Researcher: The target is a peptidase from Rikenellaceae: MSLRSRVAERADELLAYCKRNGYNSRVALFVDLSLHSGRRRFVVWSFEQQRPILCCPVSHGSGAQRSHVRSRYAEVSNEDGSHLSSIGRALVAERYEGSYGVAYRLDGLDETNSNLRSRCVVLHGWKYTTSFPIYPLATVGSWGCPVLSTPMMRRVDEILKNESNVVLLSFV

The starting design is a 75-residue minibinder: QDDDDDDDDEEFLASFKIFLEIVLEVYKEELKEIYEQVKAQSKDGDDEDILQQVFQRLLMKNGEEIEERYMRVFN

Backbone model:
């Protein structure tokens, strides 16, 4: 099953959730953490057009040592200090300028990711993630953050800065 | 489903070929140096594990330039 199909399967339920809770019903972000990190697995989805606007690779948390082995496929945790990514719905919250450029804080909306804010897990860019797939090679792992390439983060920021209350769903 | 996978495979293969061409033409000497460092530091790591470490180190050192070179090929 393709990335688009896996996202589409989840998009209708997420849209209903967003409408019920007053979150953005125009766009959402998806990360398919079941996929190898060298593939495209980050999606900006248009609810209106029922299609991806953008797809690219994204790094996931690979532990405190940023293990090259754990950078392939995600192991997930909500635990503080794990330096791993979490599954669940997150609110894309405050935009700010960090040391890697533009970033967005993330608020967990599920029990599985309730610690995202206190763990300082944010959406950001860096030069170590590519804009293009490199499978079977893995992207460089992070300490828990979903991290895009610098150019892809710039494109995502152009979309997000004109939207409110966008939800990111990370799933397996 | 299978057709969607075929499309992903074609785009993926093209992307990976361009990436490898850049690495092998522009970063060949640095790649050899990194390989020797990783191999010396690894206890009995398999070849795939060593190569993964080598490419991640290359990306950490050169990722911005590799990205720029890749994008020039797609112009």
């Amino acid at each position: 099953m393709s990335l688009r199909s896996r996202v589409a399967e989840r998009a209708d339920e997420l849209l209903a959730y967003c409408k019920r809770n007053g979150y953005n019903s125009r766009v959402a972000l998806f990360v398919d953490l079941s996929l190898h990190s060298g593939r495209r697995r980050f999606v900006v989805w248009s609810f209106e057009q029922q299609r991806p606007i953008l797809c690219c690779p994204v790094s996931h948390g690979s532990g405190a040592q940023r293990s090259h082995v754990r950078s392939r496929y995600a192991e997930v945790s909500n635990e503080d200090g794990s330096h791993l990514s979490s599954i669940g719905r997150a609110l894309v919250a405050e935009r700010y300028e960090g040391s890697y450029g533009v970033a967005y804080r993330l608020d967990g909306l599920d029990e599985t990711n309730s610690n995202l804010r206190s763990r300082c897990v944010v959406l950001h860019g860096w030069k170590y993630t590519t804009s293009f797939p490199i499978y079977p090679l893995a992207t460089v792992g992070s300490w828990g953050c979903p991290v895009l390439s610098t150019p892809m983060m710039r494109r995502v920021d152009e979309i997000l800065k004109n939207e409110s209350n966008v939800v990111l769903l990370s799933f397996v | 489903q299978d057709d969607d996978d075929d499309d992903d495979d074609e785009e993926f293969l093209a992307s990976f070929k361009i990436f490898l061409e850049i690495v092998l033409e522009v970063y060949k000497e640095e790649l050899k140096e990194i390989y020797e460092q990783v191999k010396a530091q690894s206890k009995d790591g398999d070849d795939e594990d060593i190569l993964q470490q080598v490419f991640q180190r290359l990306l950490m050192k050169n990722g911005e330039e590799i990205e720029e070179r890749y994008m020039r090929v797609f112009n």

Where do they meet?

Modeller: Mostly on target loops. The binder's first helix lies against the largely nonpolar stretch from Phe132 to Leu137 and reaches Arg40. Its second helix runs past the target's His68, Ser71, Tyr128, Ser131 and Val140. All structures and binding changes here are computational predictions, not observations. Each candidate is compared with the reference, meaning the best design so far.

Researcher: Take leucine in place of the binder's Asp3, which has no lasting target contact, with phenylalanine in place of Tyr70, which rests on the target's Phe132.

Modeller: The pair is computed to be neutral. Leu3 finds no stable partner either, and Phe70 keeps the contact with Phe132.

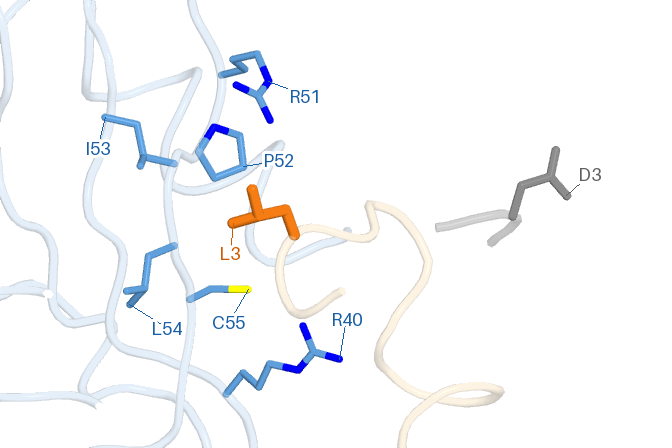
Leucine in place of Asp3 near target Arg40 and Arg51 to Cys55, with the old binder overlaid on the new pose; old side chains are gray, new ones orange and target residues blue. In every panel, a dashed line is a polar contact in that particular model; the text follows the consensus of the predictions, so the two can differ.

Researcher: What about histidine in place of the binder's Phe55, which packs against the target's Leu137?

Modeller: It underperforms in silico. His55 still meets Leu137 and adds a hydrogen bond to the backbone of target Ala138, but the binder's Gln52 loses packing against His68 and Ala138. A polar ring is probably a poorer partner for leucine than phenylalanine is.

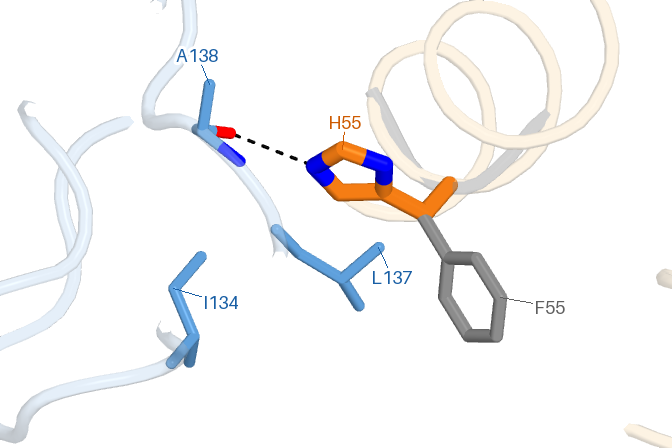
Histidine in place of Phe55, with target Ile134, Leu137 and Ala138.

Researcher: And phenylalanine in place of Tyr70 alone, against the target's Phe132?

Modeller: The candidate is level with the reference in silico. The ring contact persists, so the tyrosine hydroxyl appears dispensable.

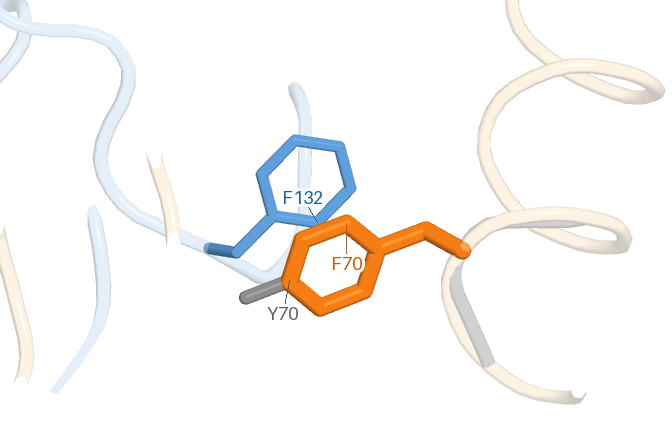
Phenylalanine in place of Tyr70, with target Phe132.

Researcher: Suppose that swap comes with leucine in place of the binder's Asp4, which touches the target's Ser2.

Modeller: The computed result is essentially unchanged. Leu4 only grazes target Arg39, likely burying too little to matter, and Phe70 stays on Phe132.

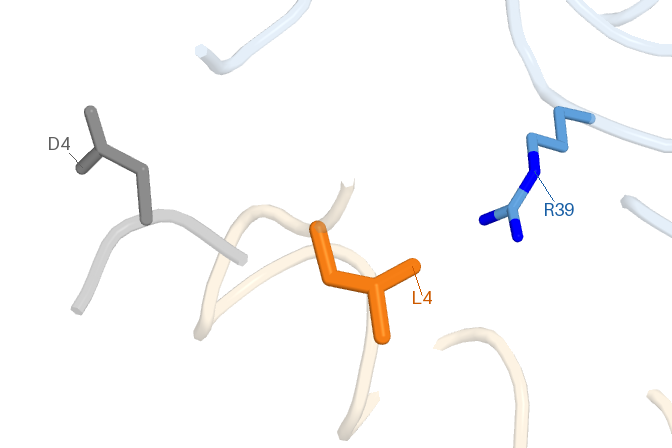
Leucine in place of Asp4, with target Arg39 and the old binder overlaid on the new pose.

Researcher: Now pair phenylalanine in place of Tyr70 with methionine in place of Glu67. That glutamate hydrogen-bonds to the side chain and backbone of target Ser131 and packs against Phe132 and Pro151.

Modeller: This is computed to be strongly unfavorable, and the binder has no reliable placement. Since Phe70 alone is tolerated, methionine is the likely cause: its side chain cannot replace those hydrogen bonds.

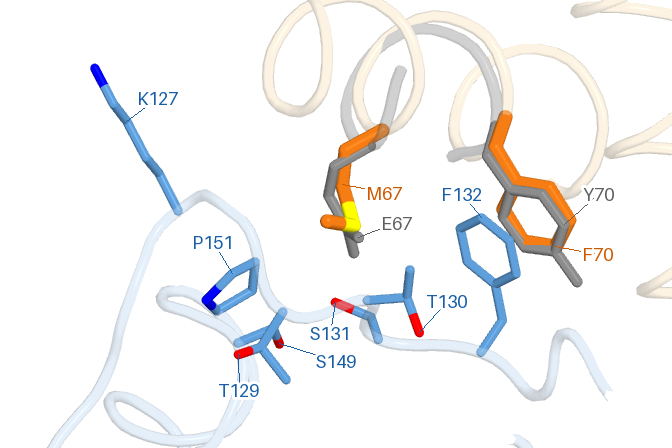
Methionine in place of Glu67 and phenylalanine in place of Tyr70, with target residues including Ser131, Phe132 and Pro151.

Researcher: How does arginine in place of the binder's Glu64 fare? The glutamate just brushes the target's Lys127.

Modeller: It underperforms in silico. Arg64 is similarly marginal, so contacts explain little. Turning a negative charge positive beside a lysine plausibly replaces attraction with repulsion.

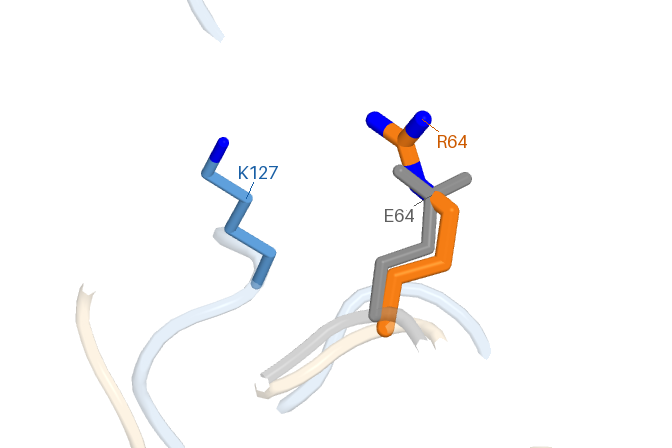
Arginine in place of Glu64, with target Lys127.

Researcher: The binder's Phe19 sits against target Phe132, Ile134 and Leu137. What happens with glutamine in its place?

Modeller: The candidate underperforms by a wide margin in silico, with no dependable bound arrangement. Those target residues form a greasy patch, which a flexible, polar amide presumably cannot cover as an aromatic ring does.

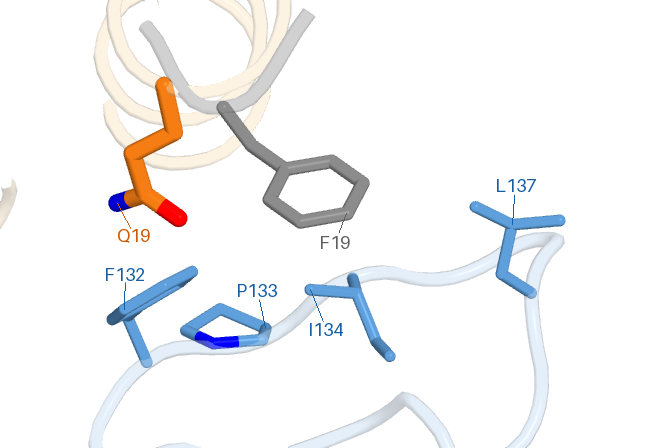
Glutamine in place of Phe19, overlaid on the earlier design's pose, with target Phe132, Pro133, Ile134 and Leu137.

Researcher: Consider glutamine in place of Glu67, the residue hydrogen-bonded to target Ser131.

Modeller: That swap is computed to be neutral. Gln67 retains the bonds to Ser131 and the packing against Phe132 and Pro151. Set beside methionine, this suggests the position needs hydrogen bonding more than charge.

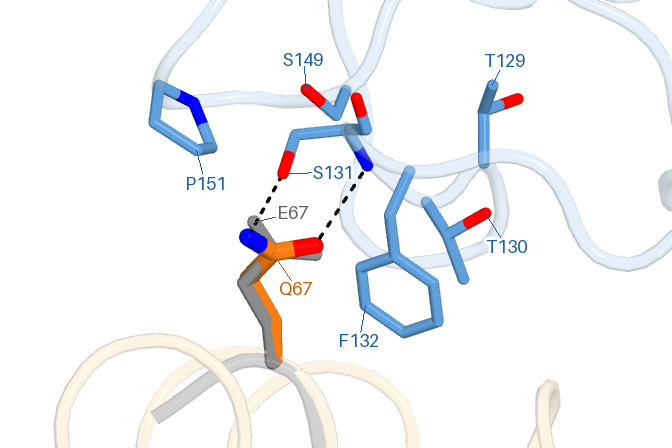
Glutamine in place of Glu67, with target residues including Ser131, Phe132 and Pro151.

Researcher: What of glutamate in place of Phe16, with proline in place of Glu64? The phenylalanine lies on target Ile134, Pro136 and Leu137, while Glu64 skims Lys127.

Modeller: Together they are computed to be unfavorable. Glu16 makes only glancing contact with target Pro133 and Tyr135, and the binder's Ser15 loses its hydrogen bond to Pro133. Pro64 does pack against target Lys127 and Tyr128. Lost nonpolar cover could be responsible, but proline also removes a negative charge and can distort a helix, so neither swap can be singled out.

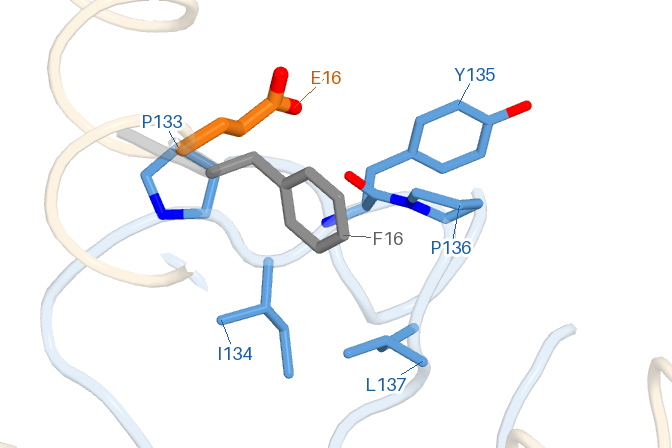
Glutamate in place of Phe16, with target Pro133 through Leu137.

Researcher: Take isoleucine in place of that same Phe16, plus asparagine in place of Ser15, which hydrogen-bonds to the backbone of target Pro133.

Modeller: In silico, the pair underperforms. Asn15 touches Pro133 without the hydrogen bond, and Ile16 reaches Ile134 but no longer Pro136 or Leu137. Either loss could matter; isoleucine may be too short to span the patch.

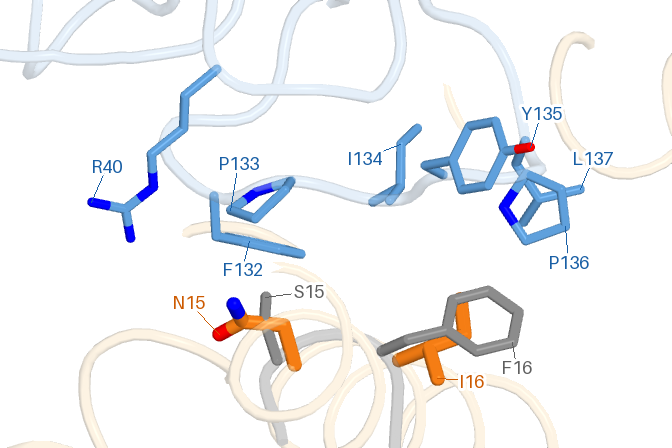
Isoleucine in place of Phe16 and asparagine in place of Ser15, with target Arg40 and Phe132 through Leu137.

Researcher: And tyrosine in place of the binder's Asp5, which hardly reaches the target's Ser2?

Modeller: No real difference is computed. Tyr5 makes no persistent contact, so its ring seems to have nothing to settle against.

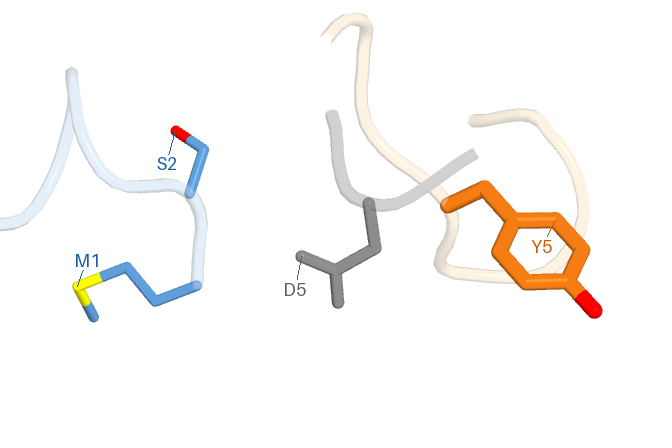
Tyrosine in place of Asp5, with target Met1 and Ser2.

Researcher: The binder's Gly63 lightly touches the target's Lys127. What does tryptophan in its place do?

Modeller: It is computed to be highly unfavorable, leaving no trustworthy pose. The helix probably passes too close to the target loop to fit a bulky side chain, though without a pose that remains an inference.

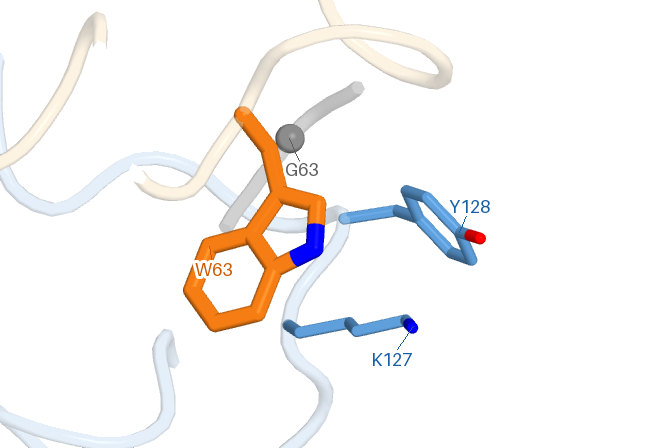
Tryptophan in place of Gly63, with target Lys127 and Tyr128.

Researcher: What about isoleucine in place of both Gln53 and Leu59? The glutamine packs against target His68, and the leucine loosely borders Lys127, Tyr128, Thr130, Ile134 and Val140.

Modeller: This candidate outperforms in silico and becomes the reference, so both swaps carry forward. Ile53 keeps the His68 contact with a nonpolar side chain, while Ile59 sits firmly against Tyr128. Better hydrophobic fit against these rings is a plausible reason, but the credit cannot be divided.

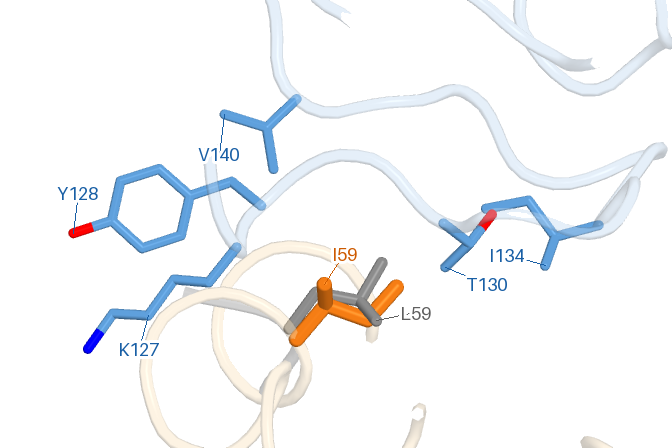
Isoleucine in place of Leu59, with target Lys127, Tyr128, Thr130, Ile134 and Val140.

Researcher: On that reference, Asp5 grazes target Met1 and Ser2. How about phenylalanine in its place?

Modeller: The two designs are about even in silico. Phe5 merely skims target Arg40, and although the binder's Asp7 gains a salt bridge to that arginine, no net benefit appears. As with tyrosine, the ring seems to find no pocket.

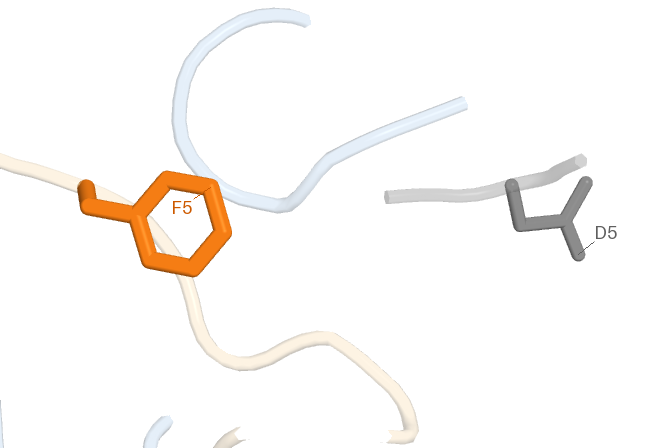
Phenylalanine in place of Asp5, with the old binder overlaid on the new pose and no target residue near enough to draw.

Researcher: And serine in place of the binder's Asp6, which rests against target Ser2?

Modeller: The swap is computed to be neutral. Ser6 has no regular partner, suggesting that the old contact contributes little.

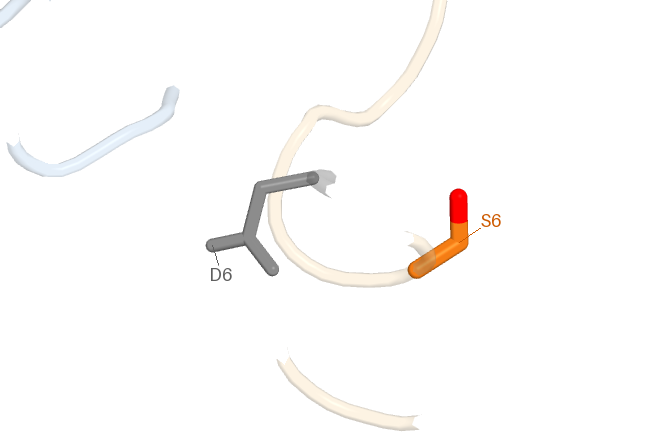
Serine in place of Asp6, with the old binder overlaid on the new pose and no target residue within drawing range.

Researcher: Consider tryptophan in place of Gln1, which holds no stable target contact, and methionine in place of Tyr70, on target Phe132.

Modeller: The combination underperforms in silico. Trp1 now lies against the target's Arg4, Pro52 and Cys55, and Met70 still meets Phe132, so the contacts do not explain the decline. Losing the ring at position 70 would fit the tolerance for phenylalanine, but tryptophan could also be responsible.

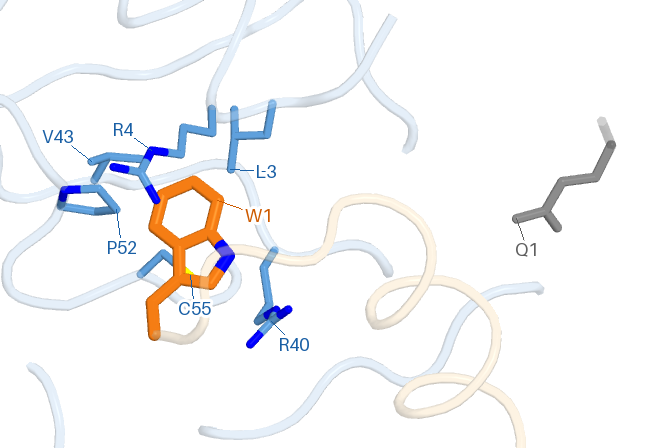
Tryptophan in place of Gln1, with target residues including Arg4, Pro52 and Cys55 and the old binder overlaid on the new pose.

Researcher: What about glutamate in place of the binder's Phe12, which packs against target Pro133 and Tyr135?

Modeller: That is computed to be favorable, and the candidate becomes the reference. Glu12 keeps touching Pro133, forms a salt bridge with target Arg39 and hydrogen-bonds to the backbone of Arg40. The binder's Phe16 picks up the Tyr135 contact. Position 12 lies where the nonpolar patch meets these arginines, which is probably why an acid suits it.

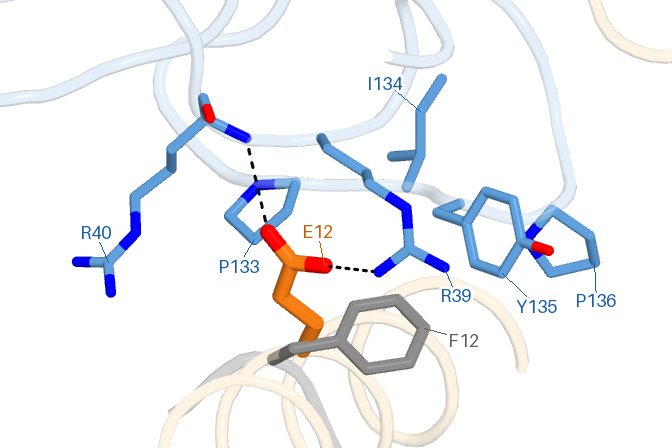
Glutamate in place of Phe12, with target Arg39, Arg40 and Pro133 through Pro136.

Researcher: Which design is best overall?

Modeller: The one carrying Glu12, Ile53 and Ile59. It greatly outperforms the starting design in silico, with a confidently predicted interface. Its sequence is: QDDDDDDDDEEELASFKIFLEIVLEVYKEELKEIYEQVKAQSKDGDDEDILQIVFQRLIMKNGEEIEERYMRVFN

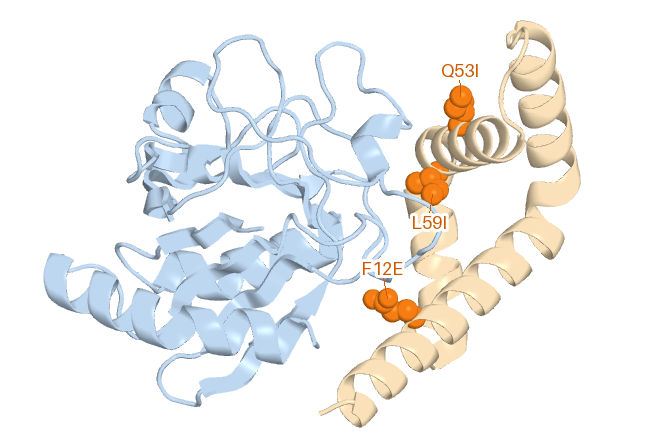
The final complex, with the target pale blue, the binder pale orange and side chains that differ from the start as orange spheres.

Researcher: So what does this target want from a binder?

Modeller: The predictions favor a nonpolar center, with phenylalanines at binder positions 19 and 55, and probably 16, covering the target surface around Phe132, Ile134 and Leu137. They also favor isoleucines at 53 and 59, as a pair, against target His68 and Tyr128. At 70, either tyrosine or phenylalanine serves against Phe132.

Around that center, they favor matched polar groups: glutamate at 12 for target Arg39 and Arg40, and glutamate or glutamine at 67 for Ser131. In the final model, the binder's Asp8, Asp9 and Glu11 also pair with those arginines, Ser15 bonds to the Pro133 backbone, and Gln52 and Gln56 bond to the backbone of Ala138 and Thr139, though none of these is changed on its own.

The predictions argue against polar replacements in the center, losing the hydrogen bonds at 67, bulk at Gly63 and a positive charge at 64 beside target Lys127. Adding hydrophobic side chains near the binder's N-terminus brings no predicted gain.